Student: The target is the PTS sugar transporter subunit IIA from a Gammaproteobacteria bacterium, possibly just one domain of it.

Target sequence: MAHNEFLHVVIRFETIFTPVTVRFVHNCQSRKSALQHSAQIIHQERKSIDSRKLLEKLTEREELACTVIDDTRVALPHCRLEECSTPIGALLRFKPDVPFGNAGAVTLAFTLVVPVETDDDHLQILKTIAMVCSDPSQLGELLEARSPTSLRDTFLSFARQIE

Starting antibody Fv: VH: EVQLVESGGGLVQPGGSLRLSCAASGFTSNRFSIHWVRQAPGKGLEWVAVVYPLFGIINYADSVKGRFTISADTSKNTAYLQMNSLRAEDTAVYYCSRKGISYSNSFDYWGQGTLVTVSS VL: DIQMTQSPSSLSASVGDRVTITCRASQDIGNQLAWYQQKPGKAPKLLIYSADNLESGVPSRFSGSRSGTDFTLTISSLQPEDFATYYCQQSSEYSTDVTFGQGTKVEIK

Backbone model:
Amino acid sequence: MAHNEFLHVVIRFETIFTPVTVRFVHNCQSRKSALQHSAQIIHQERKSIDSRKLLEKLTEREELACTVIDDTRVALPHCRLEECSTPIGALLRFKPDVPFGNAGAVTLAFTLVVPVETDDDHLQILKTIAMVCSDPSQLGELLEARSPTSLRDTFLSFARQIE
Amino acid sequence: EVQLVESGGGLVQPGGSLRLSCAASGFTSNRFSIHWVRQAPGKGLEWVAVVYPLFGIINYADSVKGRFTISADTSKNTAYLQMNSLRAEDTAVYYCSRKGISYSNSFDYWGQGTLVTVSS
Amino acid sequence: DIQMTQSPSSLSASVGDRVTITCRASQDIGNQLAWYQQKPGKAPKLLIYSADNLESGVPSRFSGSRSGTDFTLTISSLQPEDFATYYCQQSSEYSTDVTFGQGTKVEIK
Repeated sequence: MAHNEFLHVVIRFETIFTPVTVRFVHNCQSRKSALQHSAQIIHQERKSIDSRKLLEKLTEREELACTVIDDTRVALPHCRLEECSTPIGALLRFKPDVPFGNAGAVTLAFTLVVPVETDDDHLQILKTIAMVCSDPSQLGELLEARSPTSLRDTFLSFARQIE
Repeated sequence: EVQLVESGGGLVQPGGSLRLSCAASGFTSNRFSIHWVRQAPGKGLEWVAVVYPLFGIINYADSVKGRFTISADTSKNTAYLQMNSLRAEDTAVYYCSRKGISYSNSFDYWGQGTLVTVSS
Repeated sequence: DIQMTQSPSSLSASVGDRVTITCRASQDIGNQLAWYQQKPGKAPKLLIYSADNLESGVPSRFSGSRSGTDFTLTISSLQPEDFATYYCQQSSEYSTDVTFGQGTKVEIK
């Protein structure tokens, strides 16, 4: 019996952004290349997700409306994919910044892939990432991380505070 | 300086269509959800639909699912409500409002509303 | 779906009276409840967010409280400008759904 529809869903971000899917990327020249890196790294962590199909879906979504969070230098590319059974993502840090169409250049991309038949946890994941990145102090610490491990640990720490 | 301005209301026959616009200024919809809320004459507030432009997430009240479509054009900082198969019970003042992405945010700014009348 | 039962549907009061309006949620919604004031011909105005936080610019005679799924809006000393209709509104922090109470009309006695 459900006793409470208002659930405190704890998102396990450590299963979404894994040690494999958090990377520093140098000399990435374009949005397409950035999305392609994300798709390839997600495929490495989860072989059931085809990187070419994922790139196609991410590109289609980005063309509908840009996912750059205003005033942050952070993009949040995302899509639904039939082959995706549980949420997974990639967190990429670029040096130098990558142009993301007309929305300017970004230094971080949080790419997220979710199942087609997702309940409200899809919204919760995206909101939490956006809230961390919209806090100037927390974003500053993310941008100053010196390794993929430090970047991942810093983000996970901030995400837990919001939840 | 935050403003939301609704437009597109008018008189329409049952079964007809209208498209409402919600033009935002003084903020960007990138960090907010945009909602439509309606109020039939002499009645209370009824939530209609939401769009999260940054996330591409949309939802509707059961009373309008399949007939209404909400969308956003982030380049124009404008949200839209396409209303099809209109019924007399859809007659209302339609407000747009924003809600921040924070869990503590509420509808802090509202437009002045646009009247939709569905009558033979 | 979450239902909000707001009571009373209307009340008559005099300037200076203490006014209490309640909303009951059909399920636990935490503190995710707001109160709005609406005057005829005008858009709603936010008074209270997160159950008990006063919105900037709202007079301190307005207050909100929560006990479980019961929420209360109190006007400690009613003023002439407070004659209006009041609505509660919930949204789950993990859902896109929004529900309003049916409203409480506060009229001059």

How does the starting design sit?

Tutor: All the structures and binding effects here are computed, not measured. H: and L: mark the binder's heavy and light chains, unprefixed residues are the target's, and numbering is sequential along each chain.

In CDR-H1, H:Thr28, H:Asn30 and H:Arg31 hydrogen-bond to the loop around Asp70. In CDR-H2, H:Leu54 rests against Thr67 and Ile69, while H:Tyr52, H:Phe55 and H:Ile57 cover a helical face running from His122 to Ala130. H:Tyr103 meets Met131. The light chain touches the target's N-terminal stretch, with L:Tyr94 between His8 and Gln124.

Student: Weaker or stronger: the binder with H:L54F?

Tutor: Far weaker, by prediction. Leucine lies against Thr67 and Ile69, and its backbone hydrogen-bonds to Arg61. With phenylalanine, no reliable binding arrangement emerges. Both are hydrophobic, so I infer that the larger, rigid ring suits this spot less well. The starting design remains the reference, our best so far.

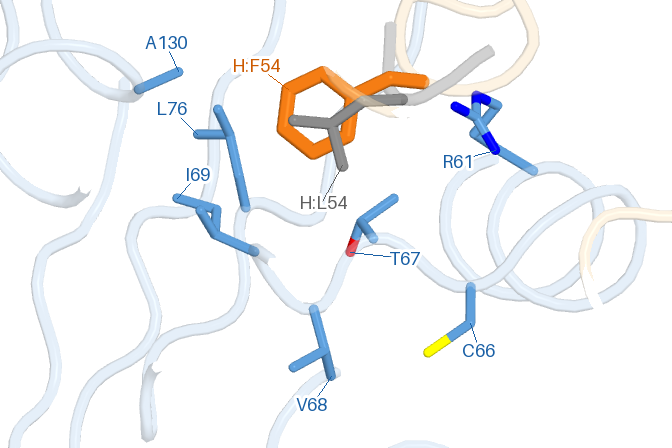
H:L54F near Arg61, Thr67 and Ile69, with the old side chain gray, the new one orange and the target's residues blue. Only one of the repeated predictions is pictured each time, with dashes for its possible hydrogen bonds; a bond that most other predictions lack is treated as absent in the text.

Student: If the H:S102T/L:S92I/L:E93L variant were made, would it lose grip on the target?

Tutor: No, its predicted grip would tighten. L:Glu93 only grazes Lys127, whereas leucine settles against Lys127 and Met131 and hydrogen-bonds to Lys127 through its backbone. H:Thr102 also meets Met131 more fully than serine does, while L:Ile92 has no consistent contact. L:Tyr94 gains Lys127 and Thr128, and CDR-L1 loses some contact with Asn4 and Glu5. Covering the nonpolar methionine plausibly helps, but no single substitution can be credited. All three enter the reference.

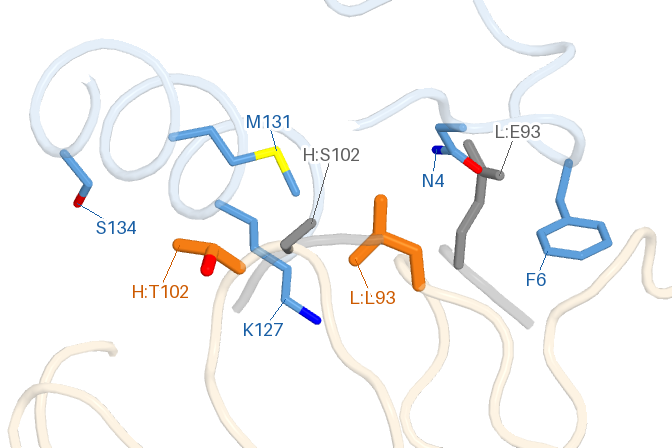
L:E93L and H:S102T, with Phe6, Lys127 and Met131.

Student: Does H:I58T bind more tightly or more loosely than the reference?

Tutor: More tightly, the prediction says. This CDR-H2 isoleucine just brushes Asp119, and the smaller, more polar threonine has no lasting contact at all, so the contacts don't explain the gain. It is carried forward.

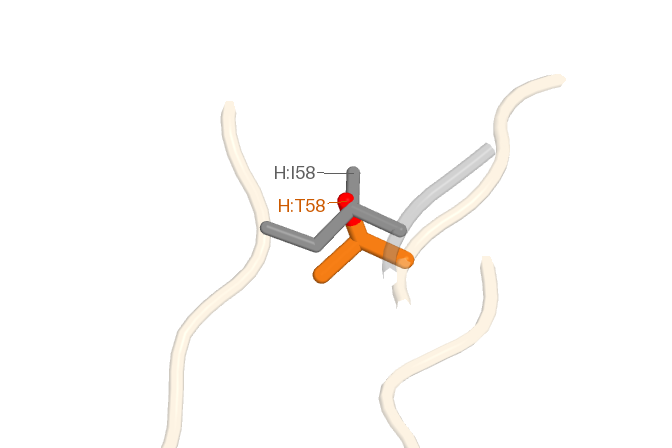
H:I58T, with no target residue close enough to be drawn.

Student: Would H:F32Y/H:G100P/L:Q32W/L:Y94F leave the binder binding any differently?

Tutor: Yes, it is expected to bind more strongly. L:Phe94 keeps the tyrosine's contacts with His8, Gln124 and Lys127 and adds Ile162. L:Trp32 lightly touches Leu7, and neither heavy-chain position holds the target before or after. H:Tyr52 loses contact with Lys127, and H:Pro53 a backbone hydrogen bond to Arg61, but H:Lys99 no longer sits near the like-charged Lys127. Less repulsion or more hydrophobic contact could each contribute. The four join the reference together.

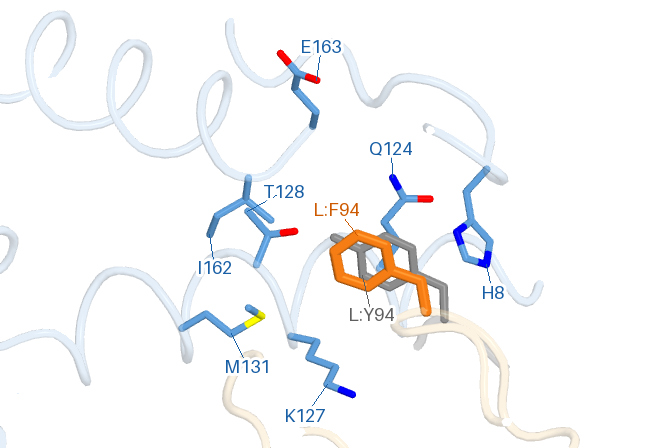
L:Y94F, with His8, Gln124, Lys127 and Ile162.

Student: How does H:F55I compare with the reference in affinity?

Tutor: It falls far short in the prediction. The phenylalanine nestles among Leu76, Leu123, Leu126, Lys127 and Ala130, with its backbone hydrogen-bonded to His78. The isoleucine design cannot be placed on the target with confidence. A smaller, branched side chain probably cannot fill that hydrophobic pocket as a flat ring does. We keep phenylalanine.

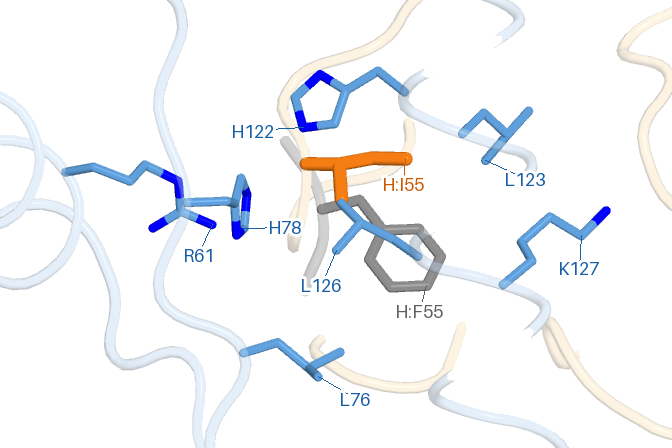
H:F55I, with Leu76, His78, Leu123, Leu126 and Lys127.

Student: Weaker or stronger with H:T28I?

Tutor: Neither, as modelled. Isoleucine lacks threonine's hydroxyl and gives up both the hydrogen bond and the contact with Asp70. However, H:Ser29 and H:Asn30 gain contacts with Asp70, and H:Arg31 forms a salt bridge with Asp71. The neighbours seem to compensate. The reference is unchanged.

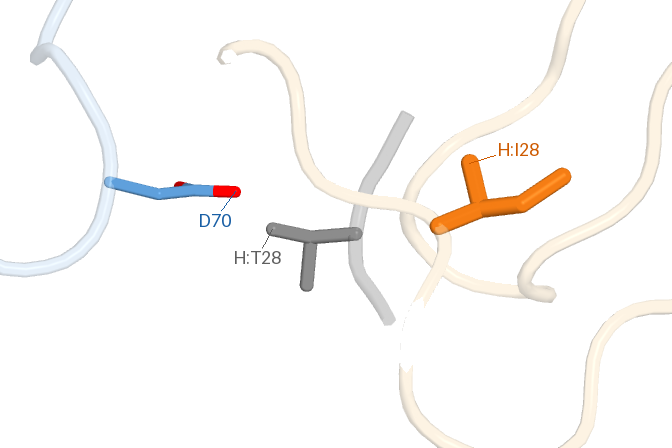
H:T28I beside Asp70.

Student: Would H:F55W lose its grip?

Tutor: Yes, its computed grip would loosen greatly. The phenylalanine's contacts with Leu76 and the helix give way to a complex too uncertain to interpret. Tryptophan is aromatic too, but its double ring may be too bulky for the pocket. It is not kept.

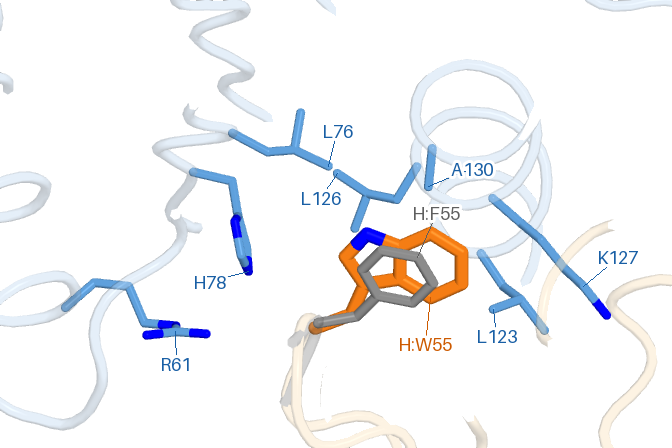
H:F55W laid onto the earlier design's pose, with Leu76, Leu123, Leu126 and Ala130.

Student: Is H:L54K/H:F55N/L:D28E a tighter or looser binder?

Tutor: Much looser, by prediction, with no trustworthy placement. L:Asp28 only skims Leu7, but the other two substitutions replace well-seated hydrophobic side chains with charged or polar ones, and put a lysine near the positive Arg61. I suspect that pair, though this design cannot separate the three. The reference stands.

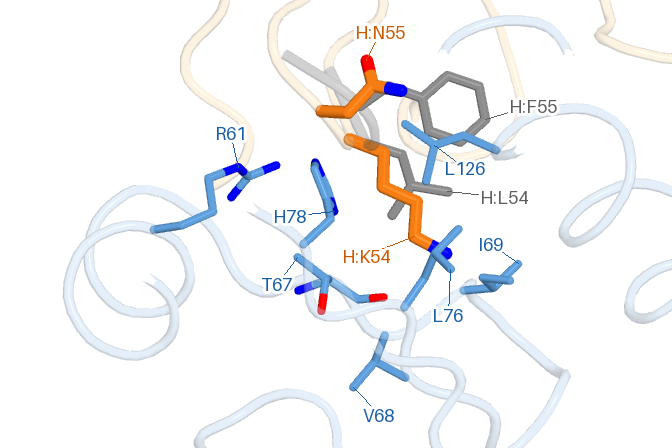
H:F55N and H:L54K laid onto the earlier design's pose, with Arg61, Thr67, Ile69 and Leu76.

Student: Would H:R31W/L:I92N/L:L93Y/L:F94A bind any differently?

Tutor: Yes, far more weakly in the model, and the binder shifts on the target. H:Trp31 trades arginine's hydrogen bonds to Asp70 and Ser134 for contacts with Thr67, Val68, Ile69, Leu76 and Ala130, while H:Thr28 and H:Asn30 lose contacts with that loop. L:Tyr93 reaches Lys127, Thr128, Met131 and Ile162. But L:Asn92 abandons Leu7 and His8, and L:Ala94 retains only glancing contacts where the ring sat. The new contacts apparently don't repay the losses, and none of the four is kept.

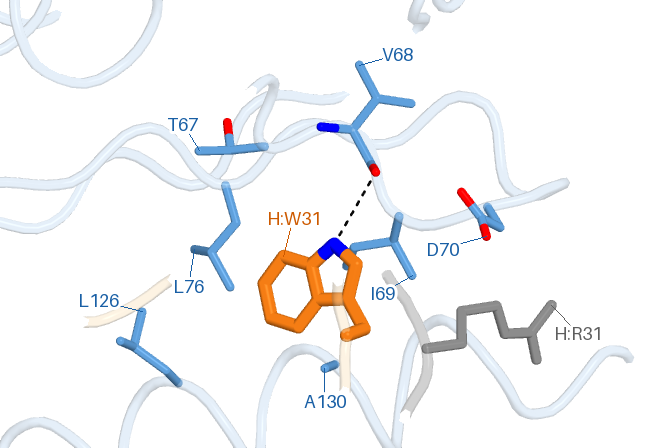
H:R31W, with Thr67, Ile69, Asp70, Leu76 and Ala130.

Student: How does H:Y103P compare in affinity?

Tutor: Its predicted affinity matches the reference closely. Proline lies against Met131 as tyrosine does, although L:Phe94 loses Ile162. This CDR-H3 position seems to need neither the aromatic ring nor its hydroxyl. With no gain, tyrosine stays.

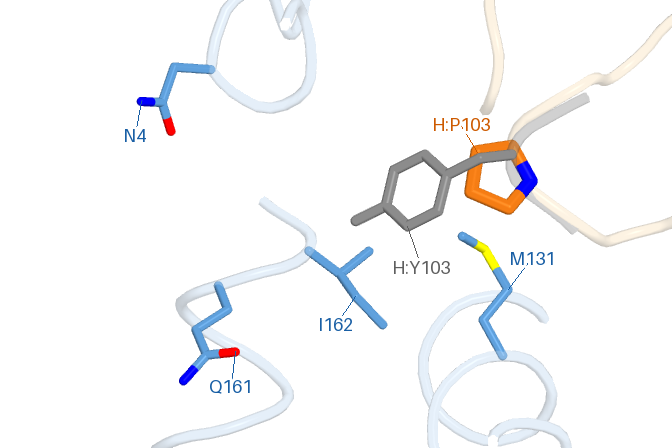
H:Y103P, with Met131, Gln161 and Ile162.

Student: Weaker or stronger with L:F94N?

Tutor: Predicted to be much weaker. Phenylalanine spans His8, Gln124, Lys127 and Ile162, whereas asparagine keeps only Gln124. A short polar side chain presumably cannot bridge that surface, which either aromatic ring can. Phenylalanine is retained.

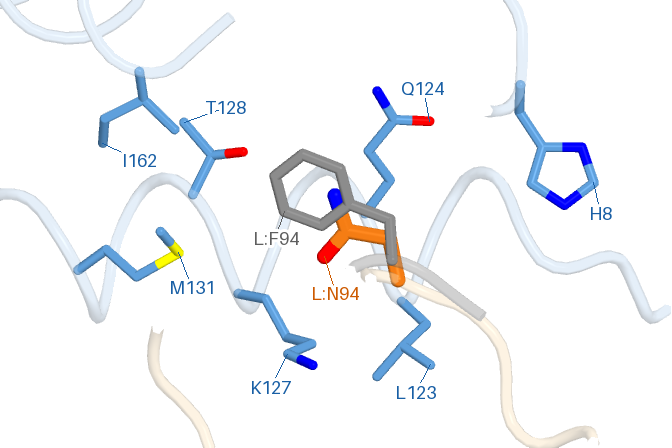
L:F94N, with His8, Gln124, Lys127 and Ile162.

Student: Would the H:I101E variant lose grip?

Tutor: Yes, its grip is expected to loosen. In CDR-H3, isoleucine lightly touches Lys127, Ala130 and Met131, while glutamate lies against Lys127 and forms a salt bridge with it. Despite a few gains elsewhere, H:Thr28 and H:Arg31 lose contacts with Asp70. The salt bridge may not repay those losses and the cost of stripping water from a charge. Isoleucine stays.

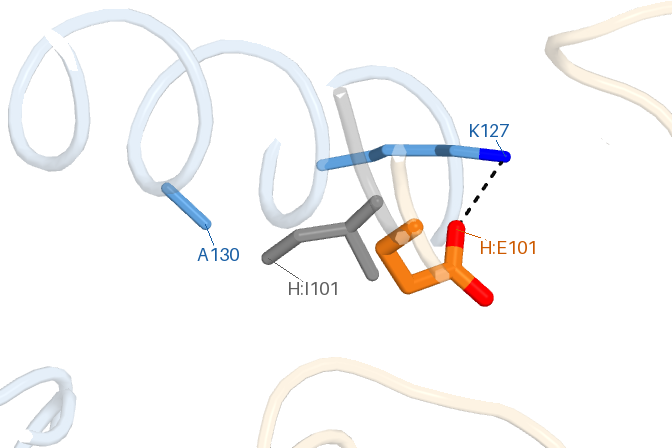
H:I101E, with Lys127 and Ala130.

Student: Does H:G56I bind more tightly or more loosely?

Tutor: More tightly, as computed. Glycine has no side chain and scarcely reaches Arg61, whereas isoleucine rests against both Arg61 and Leu64. H:Arg31 also gains contact with Ser134 and a hydrogen bond to its backbone. The likely benefit is that CDR-H2 now covers leucine and the nonpolar stem of arginine on a second helix. This becomes the reference.

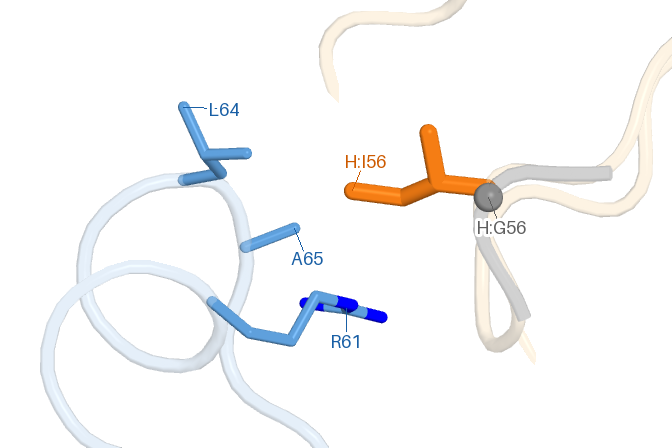
H:G56I, with Arg61, Leu64 and Ala65.

Student: Would L:L93V bind any differently?

Tutor: Yes, more weakly, by prediction. Valine keeps the backbone hydrogen bond to Lys127 but loses Met131, probably because it is shorter. H:Thr102 and L:Phe94 pick up Met131, but H:Arg31 loses Ser134 and H:Phe55 loses Ala130. We keep leucine.

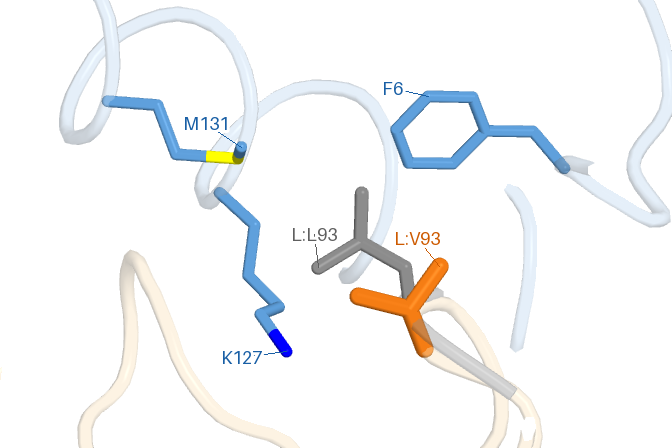
L:L93V, with Phe6, Lys127 and Met131.

Student: How does H:F55L compare with the reference?

Tutor: Its modelled affinity falls far short. The ring lies against Leu123, Leu126, Lys127 and Ala130, and with leucine no dependable complex appears. Taken with isoleucine and tryptophan, this suggests that the pocket selects for size and shape as well as hydrophobicity. Phenylalanine stays.

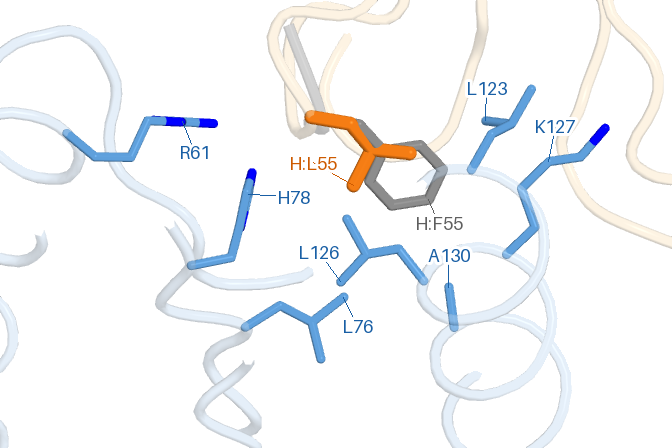
H:F55L, with Leu76, Leu123, Leu126, Lys127 and Ala130.

Student: Weaker or stronger with H:Y52F/H:L54F/H:I56Y/L:I92P?

Tutor: Far weaker, the prediction says. H:Phe52 keeps Leu123 but, lacking the hydroxyl, loses its hydrogen bond and contact with Lys127. H:Phe54 touches more than leucine does, adding Val68, Ile69, Leu76 and His78. H:Tyr56 keeps Arg61 and Leu64, and L:Pro92 swaps Leu7 for Phe6. Meanwhile, CDR-H1 loses contacts with Asp70 and Ser134. H:L54F is also unfavorable alone, so it is a suspect despite its extra contacts, but the others may contribute. None is adopted.

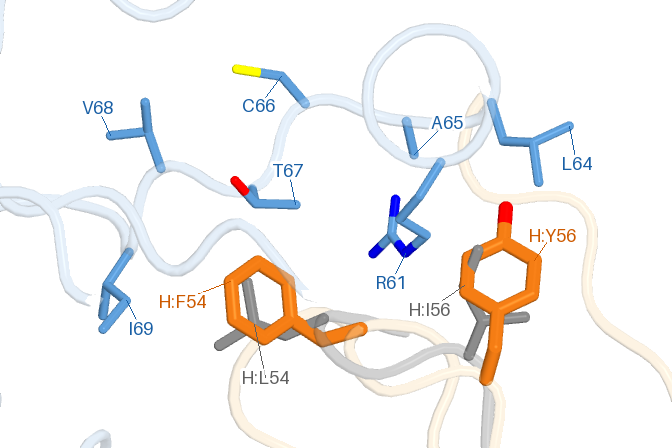
H:L54F and H:I56Y, with Arg61, Leu64, Thr67, Val68 and Ile69.

Student: Which design is best overall?

Tutor: The reference reached with H:G56I, which is predicted to bind far better than the start and has a confidently modelled interface. It carries H:F32Y/H:G56I/H:I58T/H:G100P/H:S102T and L:Q32W/L:S92I/L:E93L/L:Y94F.

Its sequence: VH: EVQLVESGGGLVQPGGSLRLSCAASGFTSNRYSIHWVRQAPGKGLEWVAVVYPLFIITNYADSVKGRFTISADTSKNTAYLQMNSLRAEDTAVYYCSRKPITYSNSFDYWGQGTLVTVSS VL: DIQMTQSPSSLSASVGDRVTITCRASQDIGNWLAWYQQKPGKAPKLLIYSADNLESGVPSRFSGSRSGTDFTLTISSLQPEDFATYYCQQSILFSTDVTFGQGTKVEIK

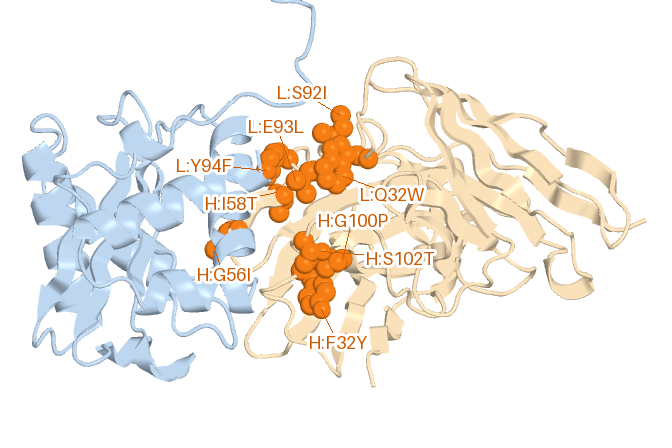
The whole final complex, with the target pale blue, the binder pale orange and the side chains that differ from the start as orange spheres.

Student: What does this target want from a binder?

Tutor: The predictions favor a closely fitted, hydrophobic CDR-H2: phenylalanine at H:55 against Leu123, Leu126, Lys127 and Ala130, leucine at H:54 beside Thr67, and isoleucine at H:56 over Arg61 and Leu64. In CDR-L3, they favor an aromatic ring at L:94 spanning His8, Gln124 and Lys127, and leucine at L:93 reaching Met131. Polar CDR-H1 residues hold the Asp70 loop, though H:28 tolerates isoleucine, just as H:103 tolerates proline. Threonine is preferred at H:58, for no reason the contacts reveal.

They disfavor replacing H:Phe55 with anything tried, enlarging H:Leu54 to a ring, shortening L:Leu93, putting a small polar residue at L:94, and placing glutamate at H:101, even though it pairs with Lys127.